Engineer: The target is the flagellar secretion chaperone FliS from Gallaecimonas.

Target sequence: MRMNMKQYQGADRNARLLNANPHQVILMLMDGVLEKIAVAKGCLERNDIPGKSQAIDKAIGLISGLQGVLDTESAPEASKNFSAFYDVMTQGLIEASAGRDVEQLDHLIKLFLPLRDAWRDMPEAQKQEGLNLIQQKAASKSP

Starting minibinder sequence: MAKIKLTKKQALQLVRFFINILENAGIDAEELLRKLREIEEEIKNEDVGEDSYVEIDEELIKEGFKLFAKIMLANLRKRAKKEEEEEE

This is the structural model for those sequences.
């Protein structure tokens, strides 16, 4: 039976890219979030309200992409925690857009930037350690 | 020694977020968790409003997000492996 959900064409491409290069795809999404927030901030400074709204919608879409790559079935607690952080970002963006609040956009950048930096700067050895931590957690839940 | 300025509200959100990750991930990080709880209490007790700035050690924030990033990468690799198995 063929999949009929054509609205996921971009999601299918992202899922295949994640299988091949998950670190780079996640970095691209995180950089995109920061870029769109900066665009929205510039739009507000020019009183371009439609441009600000479009940039915020795009930032929220990119955050939805970050949420959508989480494995909620095999690691539900970790996925739940990641989703909670992304939800804080999404709620903050909605509030800043409604209030046309440049300062709140700056606060969201300050909140998100350390995550992007940590992801970008992760050395290969630490990437392997993340796998070991997940294996250790699975073993401790084994009786 | 570097410090990052965040509003009190943002600082509490971030510190509580790290505490939640460590408690729920089952990672043996008692020293970091203890320090995060101490910092949470210090921030709560600052005699300033929620929109006023407080300072947090930059290294603590980096350390917390490094752990977050490691766990997120491992989660993504599990998802990728699961999708390969389901495509048979």
């Amino acid at each position: 039976m063929r999949m009929n959900m054509k609205q996921y064409q971009g999601a299918d491409r992202n899922a295949r890219l994640l299988n091949a290069n998950p670190h780079q795809v996640i970095l691209m999404l995180m950089d995109g979030v920061l870029e769109k927030i900066a665009v929205a901030k510039g739009c507000l400074e020019r009183n371009d309200i439609p441009g600000k709204s479009q940039a915020i919608d795009k930032a929220i879409g990119l955050i939805s992409g970050l949420q959508g790559v989480l494995d909620t079935e095999s690691a539900p607690e970790a996925s739940k925690n990641f989703s909670a952080f992304y939800d804080v970002m999404t709620q903050g963006l909605i509030e800043a857009s409604a209030g046309r609040d440049v300062e709140q956009l700056d606060h969201l950048i300050k909140l998100f930037l350390p995550l992007r930096d940590a992801w970008r700067d992760m050395p290969e050895a630490q990437k392997q350690e993340g796998l070991n931590l997940i294996q250790q957690k699975a073993a401790s839940k084994s009786p | 020694m570097a410090k990052i300025k965040l509003t009190k509200k943002q600082a509490l959100q971030l510190v509580r977020f790290f505490i939640n990750i460590l408690e729920n991930a089952g990672i043996d990080a008692e020293e970091l968790l203890r320090k995060l709880r101490e910092i949470e209490e210090e921030i709560k007790n600052e005699d300033v409003g929620e929109d006023s700035y407080v300072e947090i050690d930059e290294e603590l924030i980096k350390e917390g997000f490094k752990l977050f990033a490691k766990i997120m990468l491992a989660n993504l690799r599990k998802r990728a492996k699961k999708e390969e198995e389901e495509e048979e």

Analyst: All structures and binding effects discussed here are computed predictions, not measurements.

Engineer: What does Q13K/N20S do to the binder's affinity for the target?

Analyst: It raises the predicted affinity, so this candidate becomes the current lead. In binder helix 1, Gln13 only grazes target Val88, whereas Lys13 rests against it, plausibly using the hydrocarbon part of its side chain. Binder Ser20 keeps the hydrogen bond that Asn20 makes to target Asn81. Farther away, binder Met72 and Leu76 gain contact with target Leu70, though some other helix 3 contacts lapse. Neither edit can be credited alone.

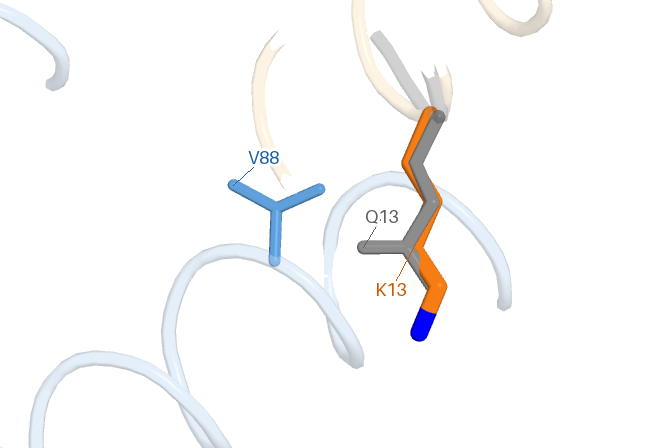
Q13K beside target Val88, with the old binder laid onto the new pose, the old side chain gray, the new one orange and the target residue blue. Throughout, dashed lines are the polar contacts of just the one model drawn; a bond that most other predictions lack is treated as absent in the text.

Engineer: Is the K66M/L76F variant going to bind the target worse?

Analyst: Yes, it is predicted to be far worse, with no reliable binding pose. In binder helix 3, Lys66 merely brushes target Ala118, but Leu76 nestles against target Ile26, Leu70 and Trp119. A rigid phenyl ring may be too bulky for that hydrophobic patch, although K66M could contribute.

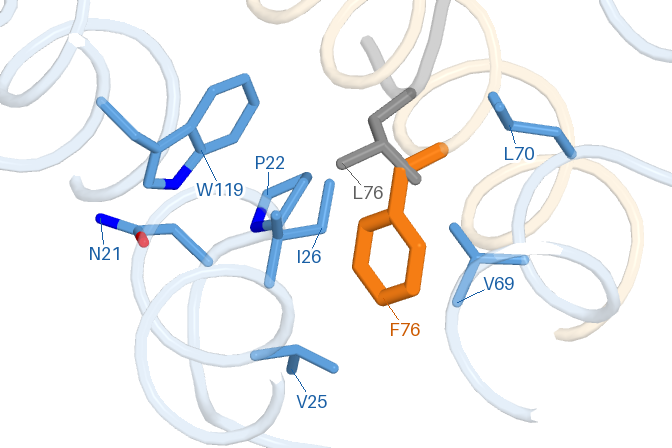
L76F among target residues including Ile26, Val69, Leu70 and Trp119.

Engineer: Verdict on N24D/A69F?

Analyst: Strongly detrimental in the predictions, and no convincing complex forms. In the current lead, binder Asn24 touches target Glu77, and binder Ala69, on helix 3, sits against target Ala118 and Trp119. Aspartate could repel the glutamate, while phenylalanine probably needs more room than alanine's site offers.

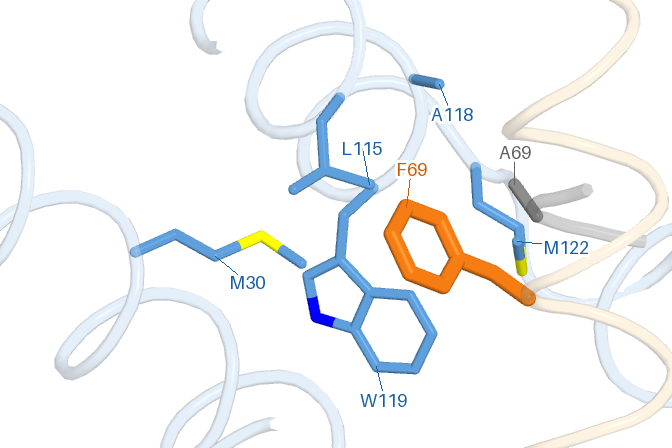
A69F with target Met30, Leu115, Ala118, Trp119 and Met122.

Engineer: Suppose S20N/F68Y/R77I were present. Would this become a poorer binder of the target?

Analyst: No, a far better one by prediction, and it becomes the current lead. On binder helix 3, Tyr68 keeps phenylalanine's contacts with target Phe82 and Leu115, gives up Phe85, and adds a hydrogen bond to target Tyr86. A ring tipped with a hydroxyl seems to suit this oily patch with a polar partner nearby.

Binder position 20 returns to asparagine, now touching target Asn81 without a hydrogen bond. Binder Ile77 has no stable partner, whereas Arg77 lies against target Gly130. The binder also shifts, bringing its Phe17 and Ile21 onto target Phe82, so the gain cannot be assigned to tyrosine alone.

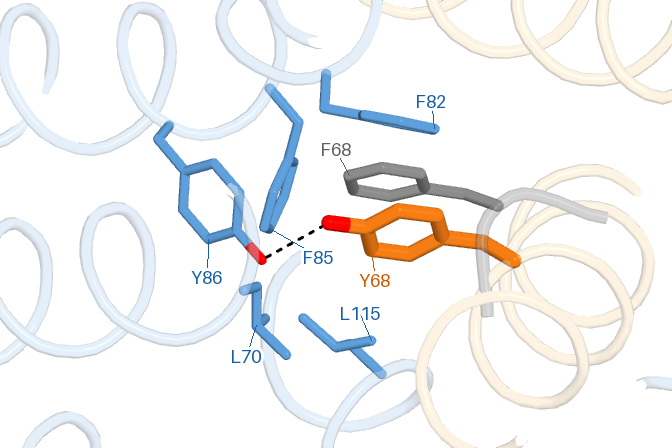
F68Y with target Leu70, Phe82, Phe85, Tyr86 and Leu115.

Engineer: What does K5N/A69H/R79T do to affinity?

Analyst: It lowers the predicted affinity sharply, leaving no trustworthy pose. In the current lead, binder Lys5, on strand 1, leans on target His107, and binder Arg79, on helix 3, hydrogen bonds to the backbone of target Val69. Shorter replacements may not reach, and histidine at binder position 69 may crowd target Ala118 and Trp119.

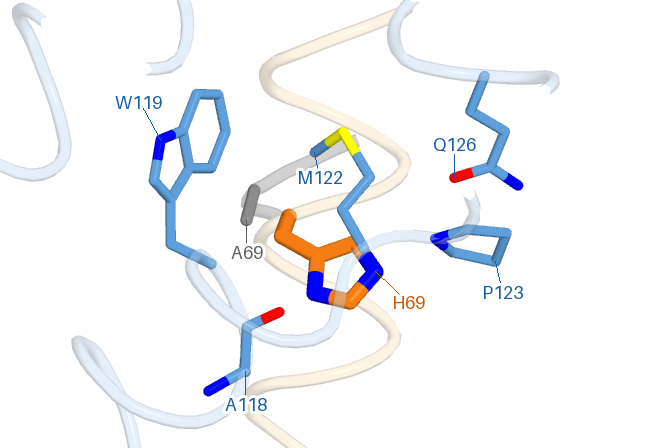
A69H near target Ala118, Trp119, Met122 and Gln126.

Engineer: Is the A69D/K78F variant going to bind worse?

Analyst: Yes, much worse as modelled, with no dependable placement on the target. Binder Lys78 only skims target Ile134, so I suspect A69D more. Pressing a carboxylate against target Ala118 and Trp119 would strip away its water without supplying an opposite charge.

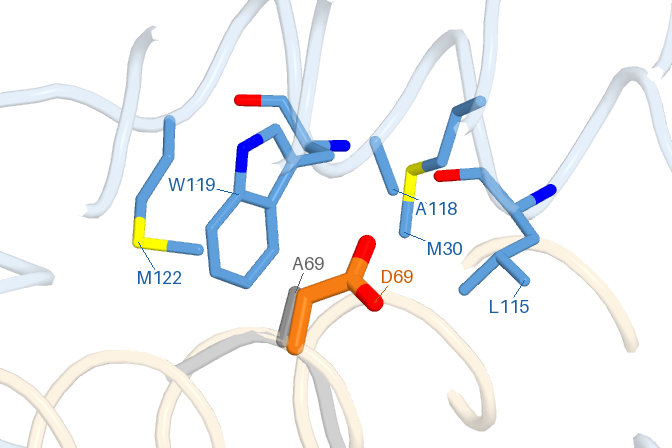
A69D with target Leu115, Ala118, Trp119 and Met122.

Engineer: Verdict on K70H/I77E?

Analyst: Detrimental to predicted binding. Binder Lys70, on helix 3, lies along target Gln126 and forms a salt bridge with target Glu129. Histidine, shorter and mostly uncharged, keeps only the Gln126 contact, which may explain the decline. The pose also moves, and neither isoleucine nor glutamate at binder position 77 has a lasting target contact.

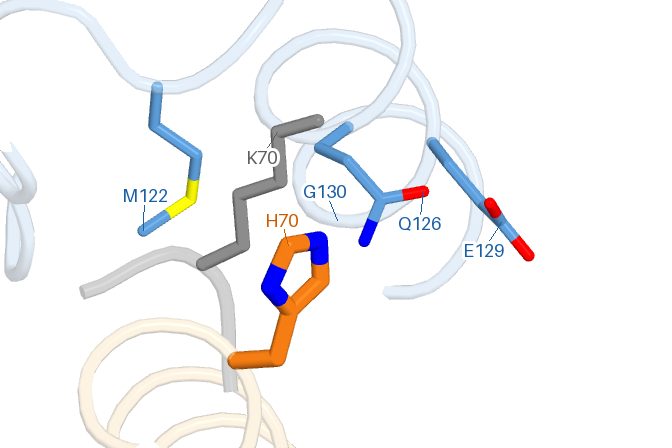
K70H with target Met122, Gln126, Glu129 and Gly130.

Engineer: Suppose Q10V/Y68L were present. Would the binder be poorer?

Analyst: Yes, it is expected to be far poorer. Binder Leu68 still reaches target Phe82 and Leu115 but cannot hydrogen bond to Tyr86. On binder helix 1, Val10 loses glutamine's contact with target Val88. Binder Phe17 and Ile21 also slide from target Phe82 to Asn81. Hydrophobicity alone may be insufficient at position 68, though either edit could be responsible.

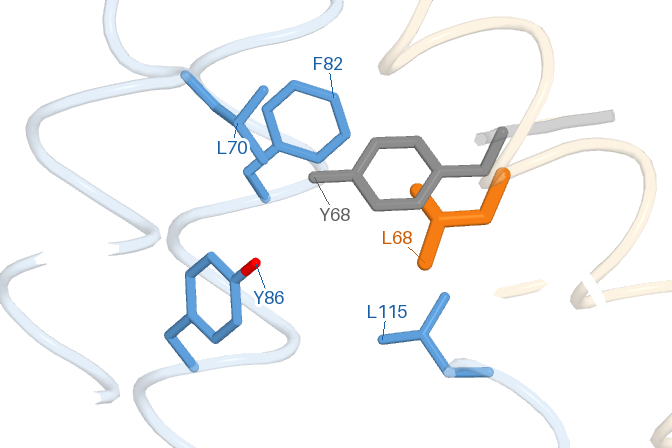
Y68L with target Leu70, Phe82, Tyr86 and Leu115.

Engineer: What does K13N/A80L do to affinity?

Analyst: It lowers the computed affinity. Binder Asn13 still meets target Val88, and Leu80, on helix 3, reaches target Leu18 and Pro22, where alanine has no regular partner. However, binder Leu76 loses target Trp119. The new peripheral contacts may come at the cost of a more valuable central one.

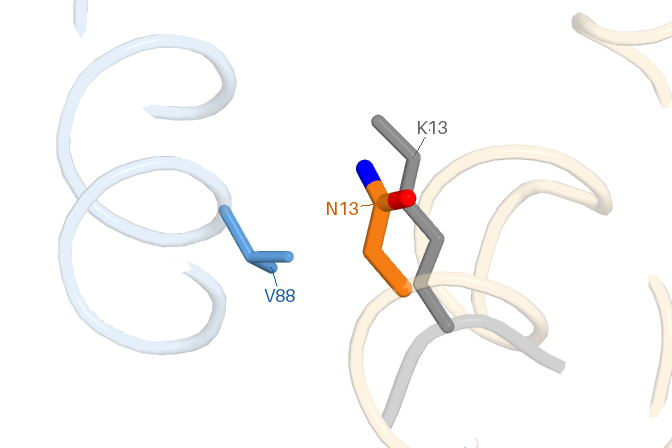
K13N beside target Val88.

Engineer: Is the K5R/K70G variant going to bind worse?

Analyst: Yes, far worse in the predictions. Binder Arg5 retains target His107 and adds a salt bridge to Glu103. But binder Gly70 loses the bridge to target Glu129 and hardly reaches Gln126, and the pose shifts. Glycine also tends to destabilize helices, so the cost to helix 3 plausibly outweighs the new charge pair.

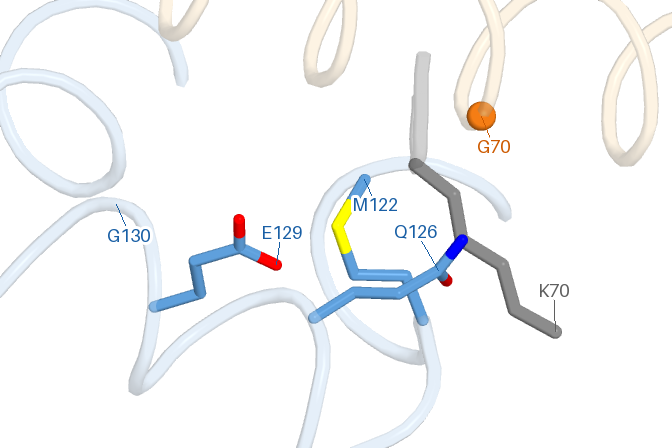
K70G with target Met122, Gln126, Glu129 and Gly130.

Engineer: Verdict on A69L/K78W?

Analyst: Severely detrimental as modelled, with no clear binding arrangement. Leucine is chemically compatible with target Ala118 and Trp119, so any trouble at binder position 69 is probably one of size. Tryptophan also adds bulk where binder Lys78 grazes target Ile134, and the effects cannot be separated.

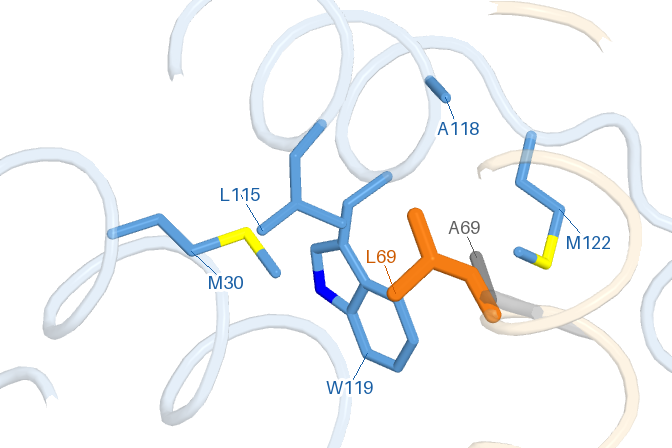
A69L with target Met30, Leu115, Ala118 and Trp119.

Engineer: Suppose A69E/L76I were present. Would binding suffer?

Analyst: Yes, predicted binding suffers greatly, and no credible pose emerges. Binder Ala69 and Leu76 both touch target Trp119 in the current lead. Glutamate brings bulk and charge, while isoleucine branches closer to the backbone than leucine. Either could spoil the fit around that ring.

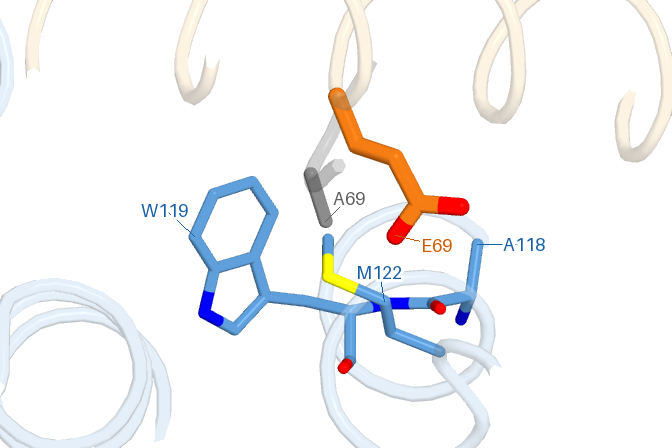
A69E with target Ala118, Trp119 and Met122.

Engineer: What does Y68S/L73E/A74V do to affinity?

Analyst: It lowers the expected affinity steeply. Binder Ser68 loses target Tyr86 and Leu115 and scarcely reaches Phe82. Binder Glu73 keeps leucine's contacts with target Trp119 and Met122 but loses His23 and Lys127. Binder Val74 lacks alanine's contacts with target Gly130 and Leu131, and the pose changes. Helix 3 probably pays both for lost packing and for placing a charge against nonpolar residues.

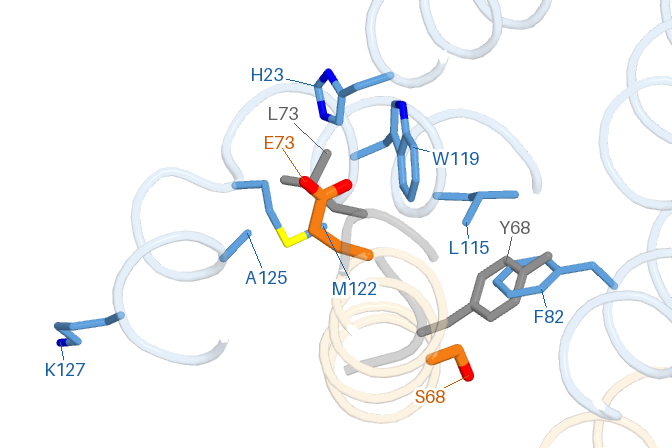
L73E and Y68S with target residues including His23, Phe82, Leu115, Trp119 and Met122.

Engineer: Is the L6T/A69L/L73R variant going to bind worse?

Analyst: Yes, far worse by prediction. Binder Thr6 loses a faint contact with target Leu111. Binder Leu69 does find a place here, adding target Leu115, but in a shifted pose. Binder Arg73 hydrogen bonds to the backbone of target Gln126 while giving up His23 and Trp119. Binder Leu76 also leaves that tryptophan, and binder Arg79 loses its bond to target Val69. The larger side chains may be levering helix 3 out of position.

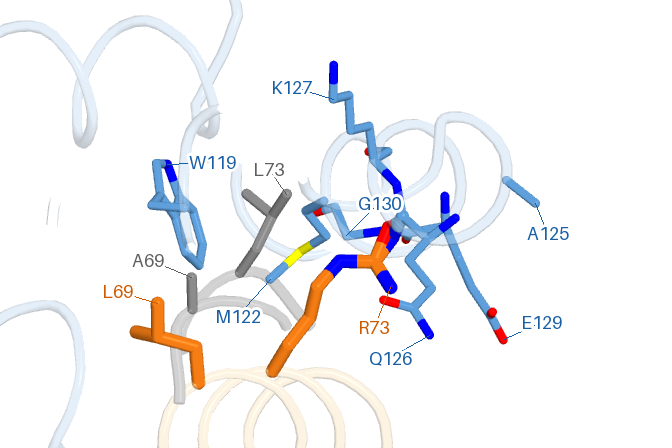
L73R and A69L with target Trp119, Met122, Gln126 and Lys127.

Engineer: Verdict on Q10K/F65Y?

Analyst: Strongly detrimental to computed binding, despite new contacts at both sites. Binder Lys10 adds target Gln91 and a salt bridge to Glu95. On binder helix 3, Tyr65 retains target Phe85, Pro114 and Leu115 and hydrogen bonds to the backbone of Leu111. Meanwhile, binder Ile27, Ile61 and Arg79 lose their respective interactions with target Leu133, Pro114 and Val69. Accommodating the hydroxyl may be costly, but the contacts don't clearly explain so large a drop.

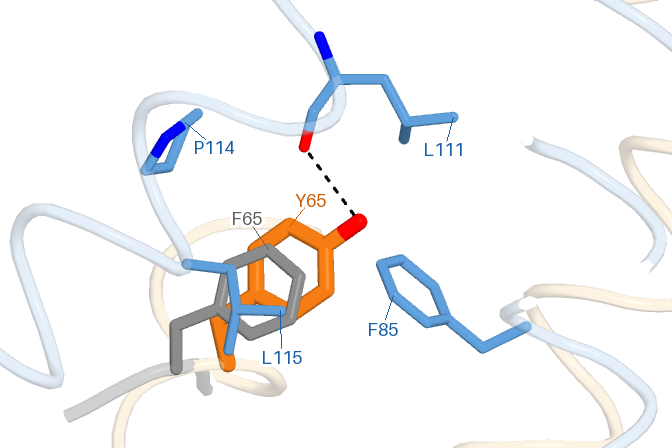
F65Y with target Phe85, Leu111, Pro114 and Leu115.

Engineer: Suppose G26D/L73W were present. Would this become a poorer binder?

Analyst: No, it is predicted to be a better one, and becomes the current lead. Binder Trp73 keeps leucine's contacts with target His23, Trp119, Met122 and Lys127, adds Pro22 and Gln126, and hydrogen bonds to the Gln126 backbone. Its broad ring offers both a packing surface and an NH donor. Binder loop position 26 has no persistent target contact before or after, and neighboring Ile27 loses target Leu133. Tryptophan is therefore the likelier cause, though no candidate isolates it.

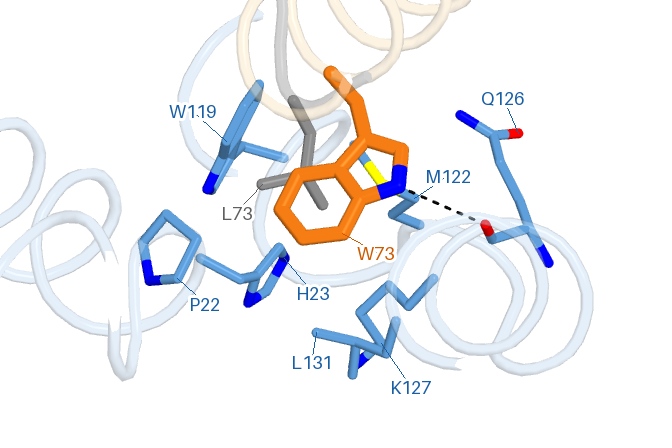
L73W with target Pro22, His23, Trp119, Met122, Gln126 and Lys127.

Engineer: Which design is best overall?

Analyst: That last candidate, which is predicted to bind far better than the start, with a confidently modelled interface. It carries Q13K/G26D/F68Y/L73W/R77I.

Final sequence: MAKIKLTKKQALKLVRFFINILENADIDAEELLRKLREIEEEIKNEDVGEDSYVEIDEELIKEGFKLYAKIMWANLIKRAKKEEEEEE

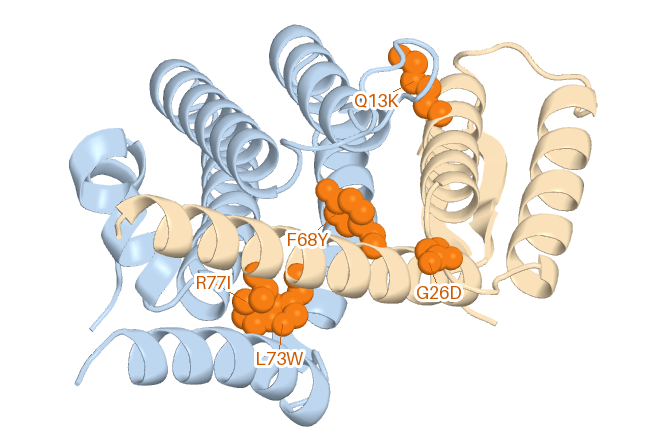
The whole final complex, with the target pale blue, the binder pale orange and side chains that differ from the start as orange spheres.

Engineer: What does this target want from a binder?

Analyst: The predictions favor a closely fitted, largely hydrophobic face on binder helix 3. That means Phe65 against target Phe85, Pro114 and Leu115, tiny Ala69 against target Ala118 and Trp119, and Leu76 against target Leu70 and Trp119. At binder positions 68 and 73, they favor aromatics that also hydrogen bond: tyrosine to target Tyr86, and tryptophan to the target Gln126 backbone.

Binder helix 1 supports this face, with Gln10 and Lys13 on target Val88, Leu14 on target Leu111, and Phe17 on target Phe82 and Phe85. Long, basic side chains appear to suit binder positions 70 and 79, although Lys70's salt bridge is not evident in the final model.

Because edits come in groups, the warnings are inferences. Every candidate that enlarges binder Ala69 is predicted to be far worse, whatever the chemistry. The predictions also discourage removing the ring at binder position 68, charging position 73, or replacing Phe65, Lys70 or Leu76. They favor preserving the fit around target Trp119, and an added salt bridge or hydrogen bond is no guarantee of a better design.